A single phenylalanine sits in a loop, flanked by a glutamate and an asparagine, at a binding site that continues across neighbouring helices rich in charged side chains. The site belongs to sirohydrochlorin cobaltochelatase from Caloramator, or possibly one domain of it, and the binder is a two-helix miniprotein of 66 residues.

Target sequence: MEAILLISHGSRSNEAEKTFFRVAEEFEKFIGMKVYPTFMEFNRPGIEMAIENMYSDGVRKIIAMPYFLYSGIHIKEDVPEMLKCAKEKYNDLIIEFVGPIDFHPLMLEILKERLEDKRVRI

Starting binder: NRAEFEETMRRVGRLLVRKVRRAATLYREALEIGGEEEEKARLVLEETQQELRSNIAVFRRKLAAQ

All structures and outcomes here are computed, and none has been confirmed by experiment. Every substitution is in the binder, and each mutant is built on and compared with the reference, the best design so far.

What happens with p.Glu47Ile and p.Glu51Arg together in helix 2? The mutant ranks far lower. In the reference, Glu47 lies against target Arg44, Pro45 and Met49 and hydrogen-bonds to the Gly46 backbone, while Glu51 touches target Glu48. Isoleucine cannot make that bond and arginine reverses a charge, but the mutant has no reliable pose to show which matters.

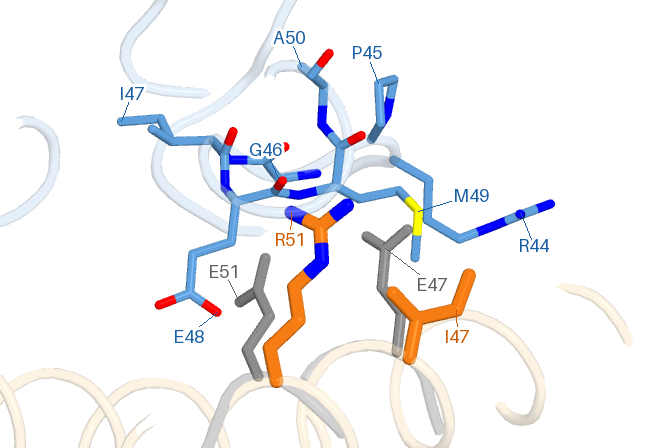
The p.Glu47Ile and p.Glu51Arg mutant is laid onto the reference pose near target Arg44, Gly46 and Glu48, with old side chains gray, new ones orange and target residues blue. Only one of the repeated predictions is pictured each time, with dashes for its possible hydrogen bonds; the text goes by what most predictions agree on, which may be fewer bonds.

How does p.Leu26Ala in helix 1 fare? Predicted binding is about the same. Alanine still touches target Arg12 and Phe42, and binder Arg22 now reaches Phe42 too, so leucine's bulk seems dispensable.

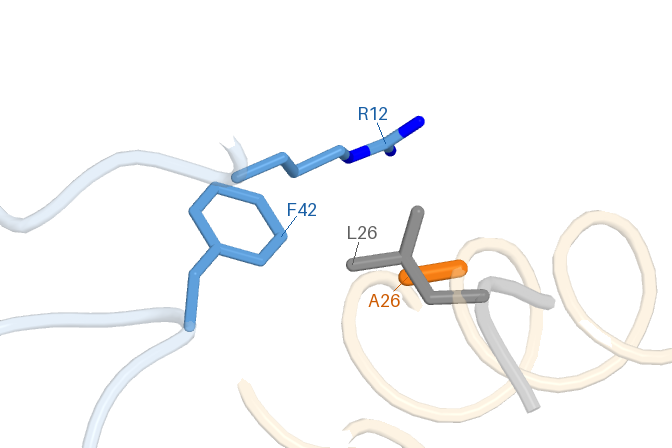
The p.Leu26Ala substitution is shown with target Arg12 and Phe42.

What about p.Arg22Glu in helix 1 with p.Glu37Ser in helix 2? The pair is predicted to diminish binding, and the pose becomes uncertain. Arg22 forms a salt bridge with target Glu41, whereas Glu37 only grazes target Asn14. Placing one acid opposite another is the likelier cause, though neither substitution is tested alone.

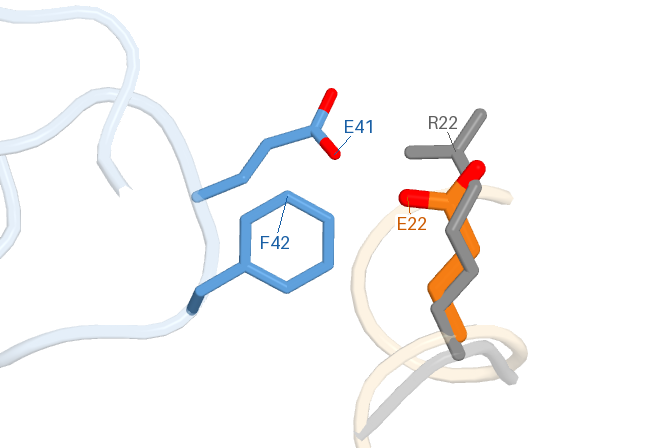
The p.Arg22Glu substitution appears beside target Glu41 and Phe42.

What do p.Asn55His and p.Lys62Trp do in helix 2? They are expected to enhance affinity, and the mutant becomes the reference. His55 settles against target Cys85, which asparagine hardly reaches, and Trp62 rests on target Glu88 in place of lysine's salt bridge. The rings may cover this target helix better, but the gain belongs to the pair.

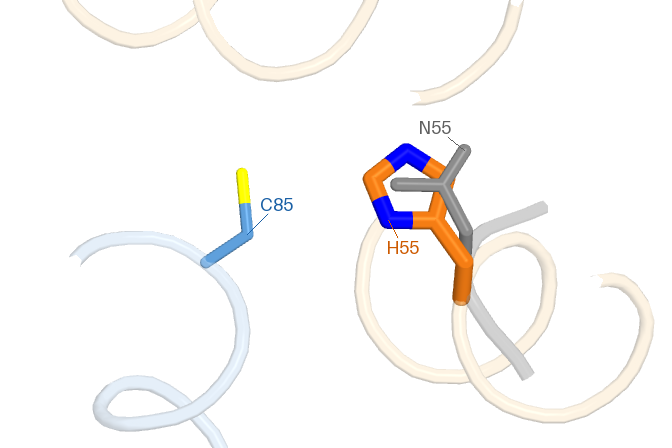
The p.Asn55His substitution is drawn with target Cys85.

How does p.Gln50Tyr, also in helix 2, compare? It gives a better predicted binder and is carried forward. Glutamine only brushes target Met49, while tyrosine lies against Met49 and Glu52 and hydrogen-bonds to the latter. A ring tipped with a hydroxyl appears to suit this partly greasy, partly acidic patch. Binder Glu51 also gains a hydrogen bond to the target's Met49 backbone.

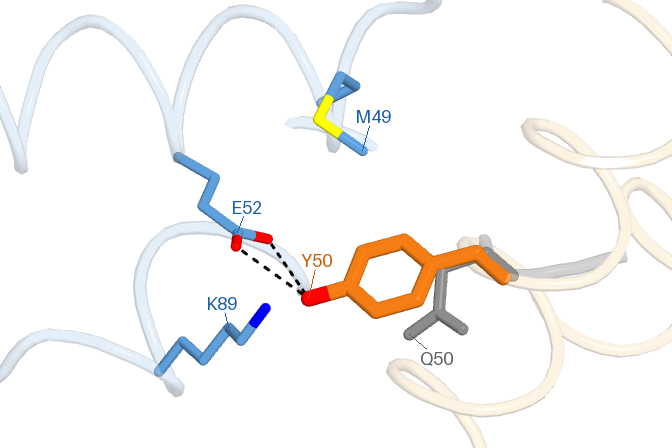
The p.Gln50Tyr substitution is shown among target Met49, Glu52 and Lys89.

What follows from p.Val12Arg and p.Leu26Thr in helix 1? Predicted binding falls sharply. Val12 nestles among target Glu81, Met82 and Cys85; arginine keeps the last two and forms a salt bridge with target Glu48, but binder Leu15 and Lys19 lose packing. Thr26 leaves target Phe42 and scarcely meets target Arg12. Since position 26 tolerates alanine, a long, charged residue in valine's place is the main suspect.

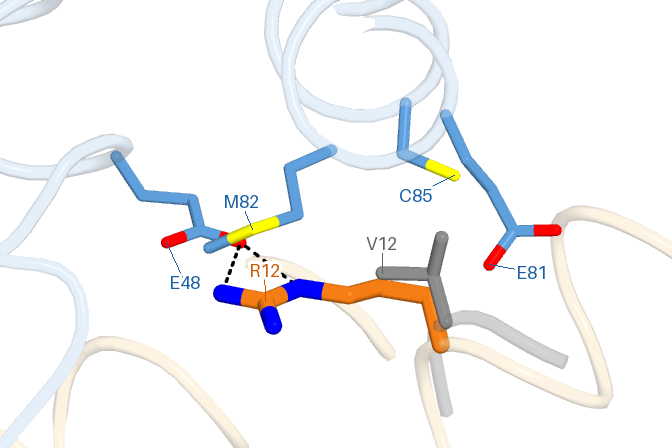
The p.Val12Arg substitution appears with target Glu48, Glu81, Met82 and Cys85.

What is the effect of p.Tyr50Gly in helix 2? The mutant ranks lower. The contacts with target Met49 and Glu52 vanish, as does binder Glu51's bond to the Met49 backbone. This supports a role for the tyrosine side chain, although glycine may also loosen the helix.

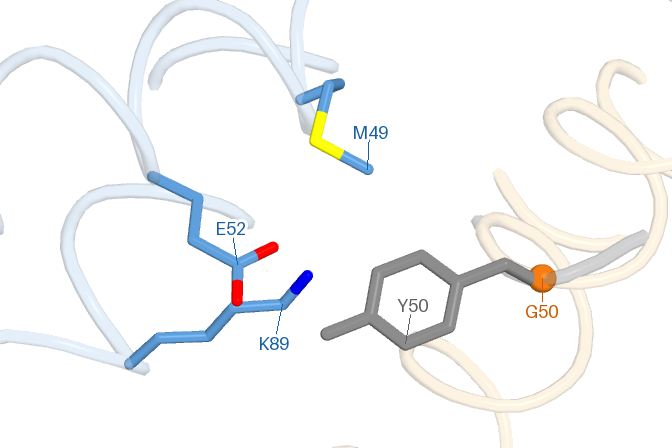
The p.Tyr50Gly substitution is drawn near target Met49, Glu52 and Lys89.

How about p.Phe5Tyr, early in helix 1? It is expected to reduce affinity. Phenylalanine lies across target Lys84 and Glu88, but tyrosine keeps only Glu88, a contact that binder Val58 now loses. The added hydroxyl may shift the ring out of a snug fit.

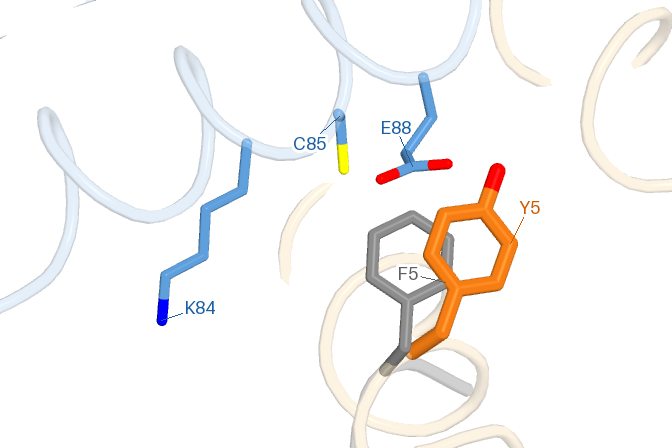
The p.Phe5Tyr substitution is shown with target Lys84, Cys85 and Glu88.

And p.Leu16Tyr, midway along helix 1? It is predicted to boost binding, and this mutant takes over as the reference. Leucine just skims target Glu48, whereas tyrosine presses on both Glu48 and Met82, probably filling spare room. Binder Glu51 adds a hydrogen bond to the target's Glu48 backbone.

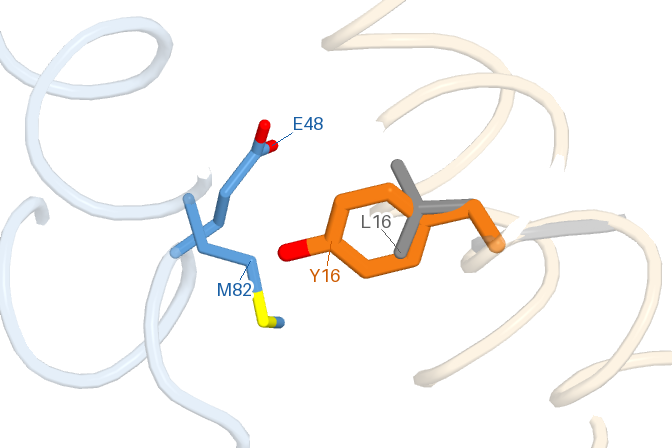
The p.Leu16Tyr substitution appears with target Glu48 and Met82.

What does p.Val58Asn in helix 2 bring? The ranking is essentially unchanged, so valine stays. Valine touches target Glu88 and Lys89; asparagine keeps Lys89 and trades Glu88 for a hydrogen bond to the target's Cys85 backbone, apparently an even exchange.

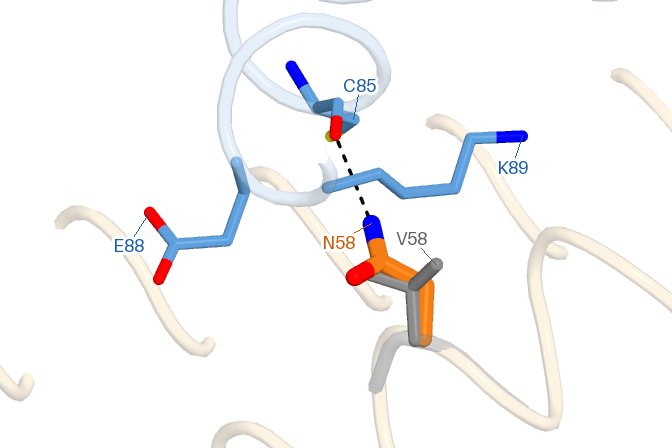
The p.Val58Asn substitution is drawn with target Cys85, Glu88 and Lys89.

How do p.Thr8His in helix 1 and p.Val58Met in helix 2 fare together? They make a poorer predicted binder. His8 adds a hydrogen bond to threonine's contact with target Glu81, and Met58 reaches target Cys85 as well as Glu88 and Lys89. Binder Leu15 slips off target Met82, but the contacts do not clearly explain the decline.

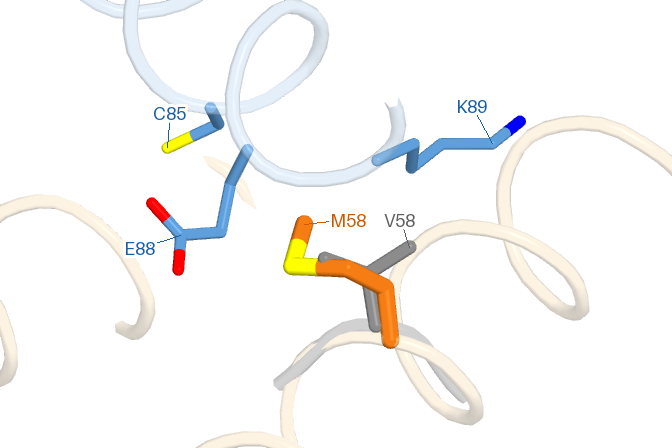
The p.Val58Met substitution is shown beside target Cys85, Glu88 and Lys89.

What happens when p.Arg11His in helix 1 accompanies p.Glu51Arg in helix 2? A large drop in affinity is expected. Binder position 11 exchanges its salt bridge with target Glu81 for a hydrogen bond. Arg51 gains a salt bridge with target Glu48 but gives up glutamate's bonds to the backbone of Glu48 and Met49. Those backbone bonds may be worth more than the new charge pairing.

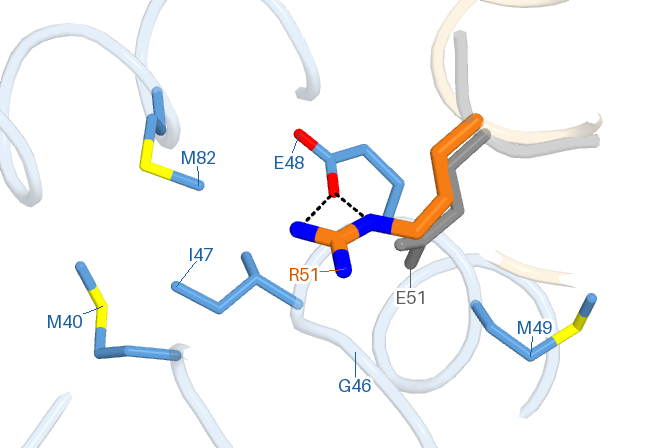
The p.Glu51Arg substitution appears with target Gly46, Glu48 and Met49.

What if p.Arg11His is paired with p.Glu51Asn instead? This mutant ranks below the reference, though less drastically. His11 hydrogen-bonds to target Asp78 and Glu81, while the short Asn51 hardly reaches target Glu48 and Met49 and misses their backbone. With histidine common to both mutants, asparagine looks less harmful than arginine at position 51.

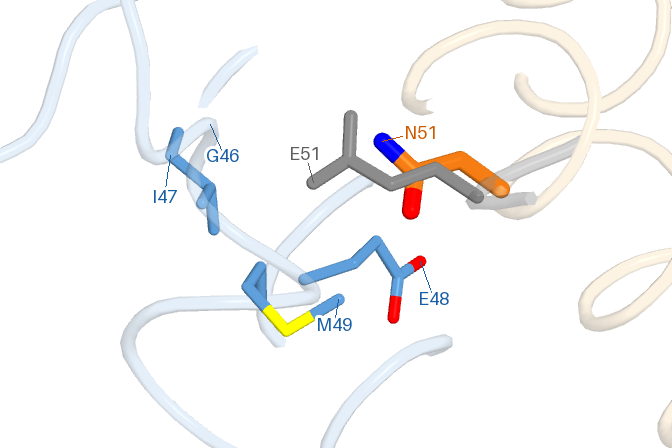
The p.Glu51Asn substitution is drawn near target Gly46, Glu48 and Met49.

What of p.Met9Leu in helix 1 with p.Glu51Phe in helix 2? The result is a much poorer predicted binder. Leu9 keeps methionine's contact with target Cys85. Phe51 touches target Glu48 and Met49 but cannot hydrogen-bond to them, and binder Tyr50 loses its hold on target Met49 and Glu52. The damage therefore seems to centre on position 51.

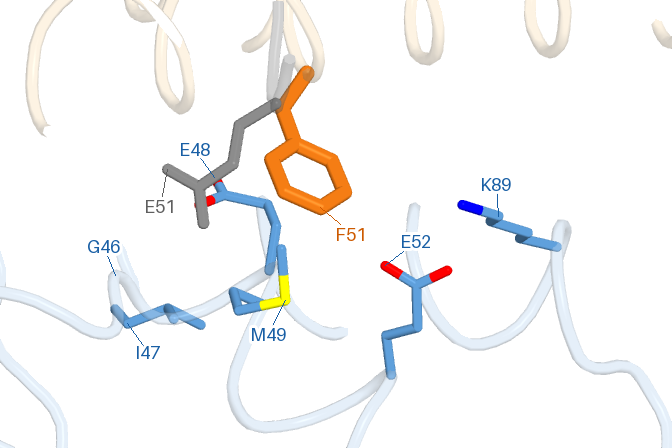
The p.Glu51Phe substitution is shown with target Glu48, Met49 and Glu52.

How does p.Glu47Lys in helix 2 do alone? It is predicted to diminish binding severely, and no dependable pose emerges. Lysine cannot accept a hydrogen bond from the target's Gly46 backbone as glutamate can, and its positive charge may be repelled by target Arg44.

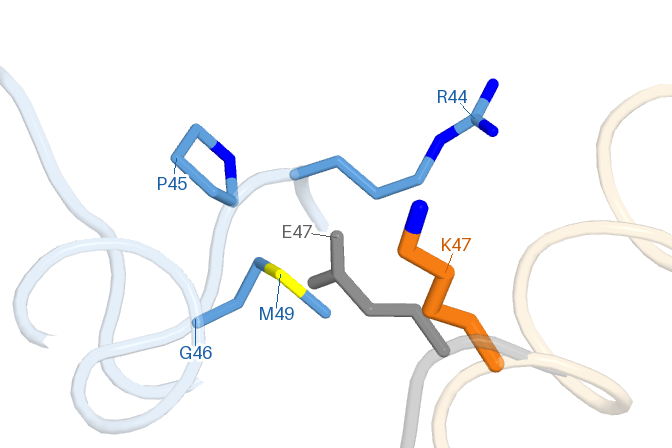
The p.Glu47Lys substitution appears near target Arg44, Pro45, Gly46 and Met49.

What about p.Glu37Ala with p.Glu47Gln, both in helix 2? The pair ranks lower. Ala37 loses a faint contact with target Asn14. Gln47 preserves glutamate's contacts and adds target Pro45 and a bond to the Asn43 backbone, while binder Tyr50 loses packing on target Glu52. The missing negative charge near target Arg44 may be responsible, though alanine could contribute.

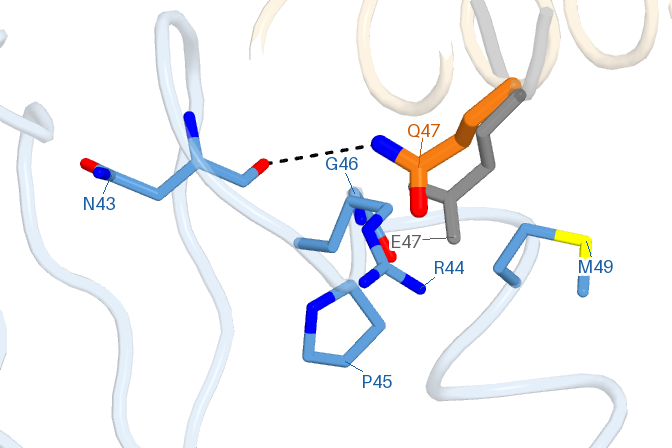
The p.Glu47Gln substitution is drawn with target Asn43, Arg44, Gly46 and Met49.

And p.Glu47His by itself? It is expected to reduce affinity greatly. Histidine still touches target Arg44 and Met49 and bonds to the Gly46 backbone, but binder Val44 and Tyr50 lose packing on target Asn43 and Glu52, respectively. That bond is evidently not enough: every replacement tried here lacks glutamate's charge, and a rigid ring may also fit badly.

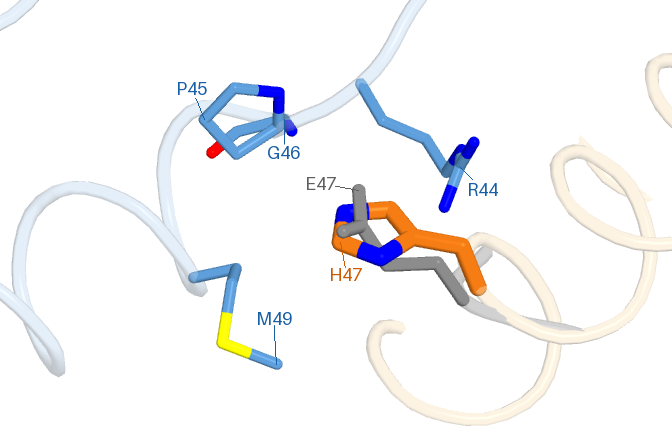
The p.Glu47His substitution is shown with target Arg44, Pro45, Gly46 and Met49.

What does p.Leu26Asp do in helix 1? Predicted binding holds roughly level, and leucine is kept. Aspartate swaps packing on target Arg12 and Phe42 for a salt bridge with that arginine, again suggesting a tolerant position.

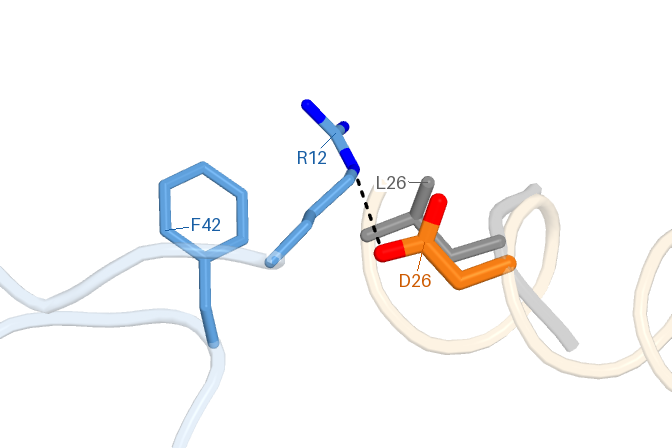
The p.Leu26Asp substitution appears with target Arg12 and Phe42.

The best design overall carries p.Leu16Tyr, p.Gln50Tyr, p.Asn55His and p.Lys62Trp. It ranks far higher than the starting binder, and its interface is predicted with confidence.

Final binder: NRAEFEETMRRVGRLYVRKVRRAATLYREALEIGGEEEEKARLVLEETQYELRSHIAVFRRWLAAQ

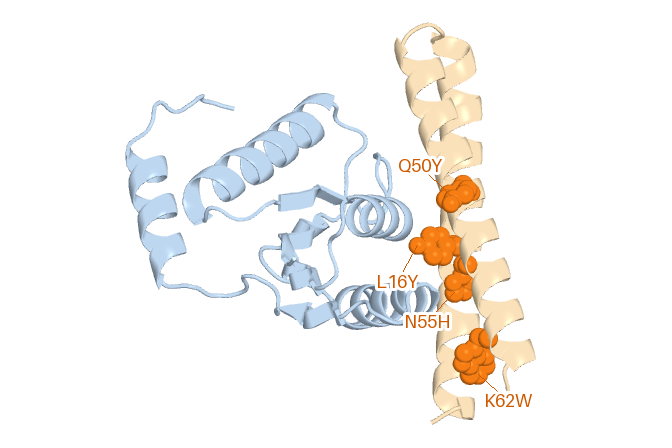
The final complex shows the target in pale blue and the binder in pale orange, with side chains that differ from the start as orange spheres.

Against this target, the predictions favor glutamate at binder position 47, beside target Arg44 and the Gly46 backbone, and probably at 51, facing the backbone of target Glu48 and Met49. They reward tyrosines at binder positions 16 and 50, which each span a target methionine and glutamate, and His55 with Trp62, as a pair, over target Cys85 and Glu88. They prefer phenylalanine to tyrosine at binder position 5. Evidence from paired substitutions also supports keeping the compact Val12 against target Met82 and Cys85, Arg22 opposite target Glu41 and, less surely, Arg11 opposite target Glu81.

Binder position 26 accepts alanine or aspartate, and 58 accepts asparagine. The changes to avoid, by these predictions, are removing the acid at 47 or 51, stripping the side chain from 50, and giving up close packing or backbone hydrogen bonds for a salt bridge at 12 or 51.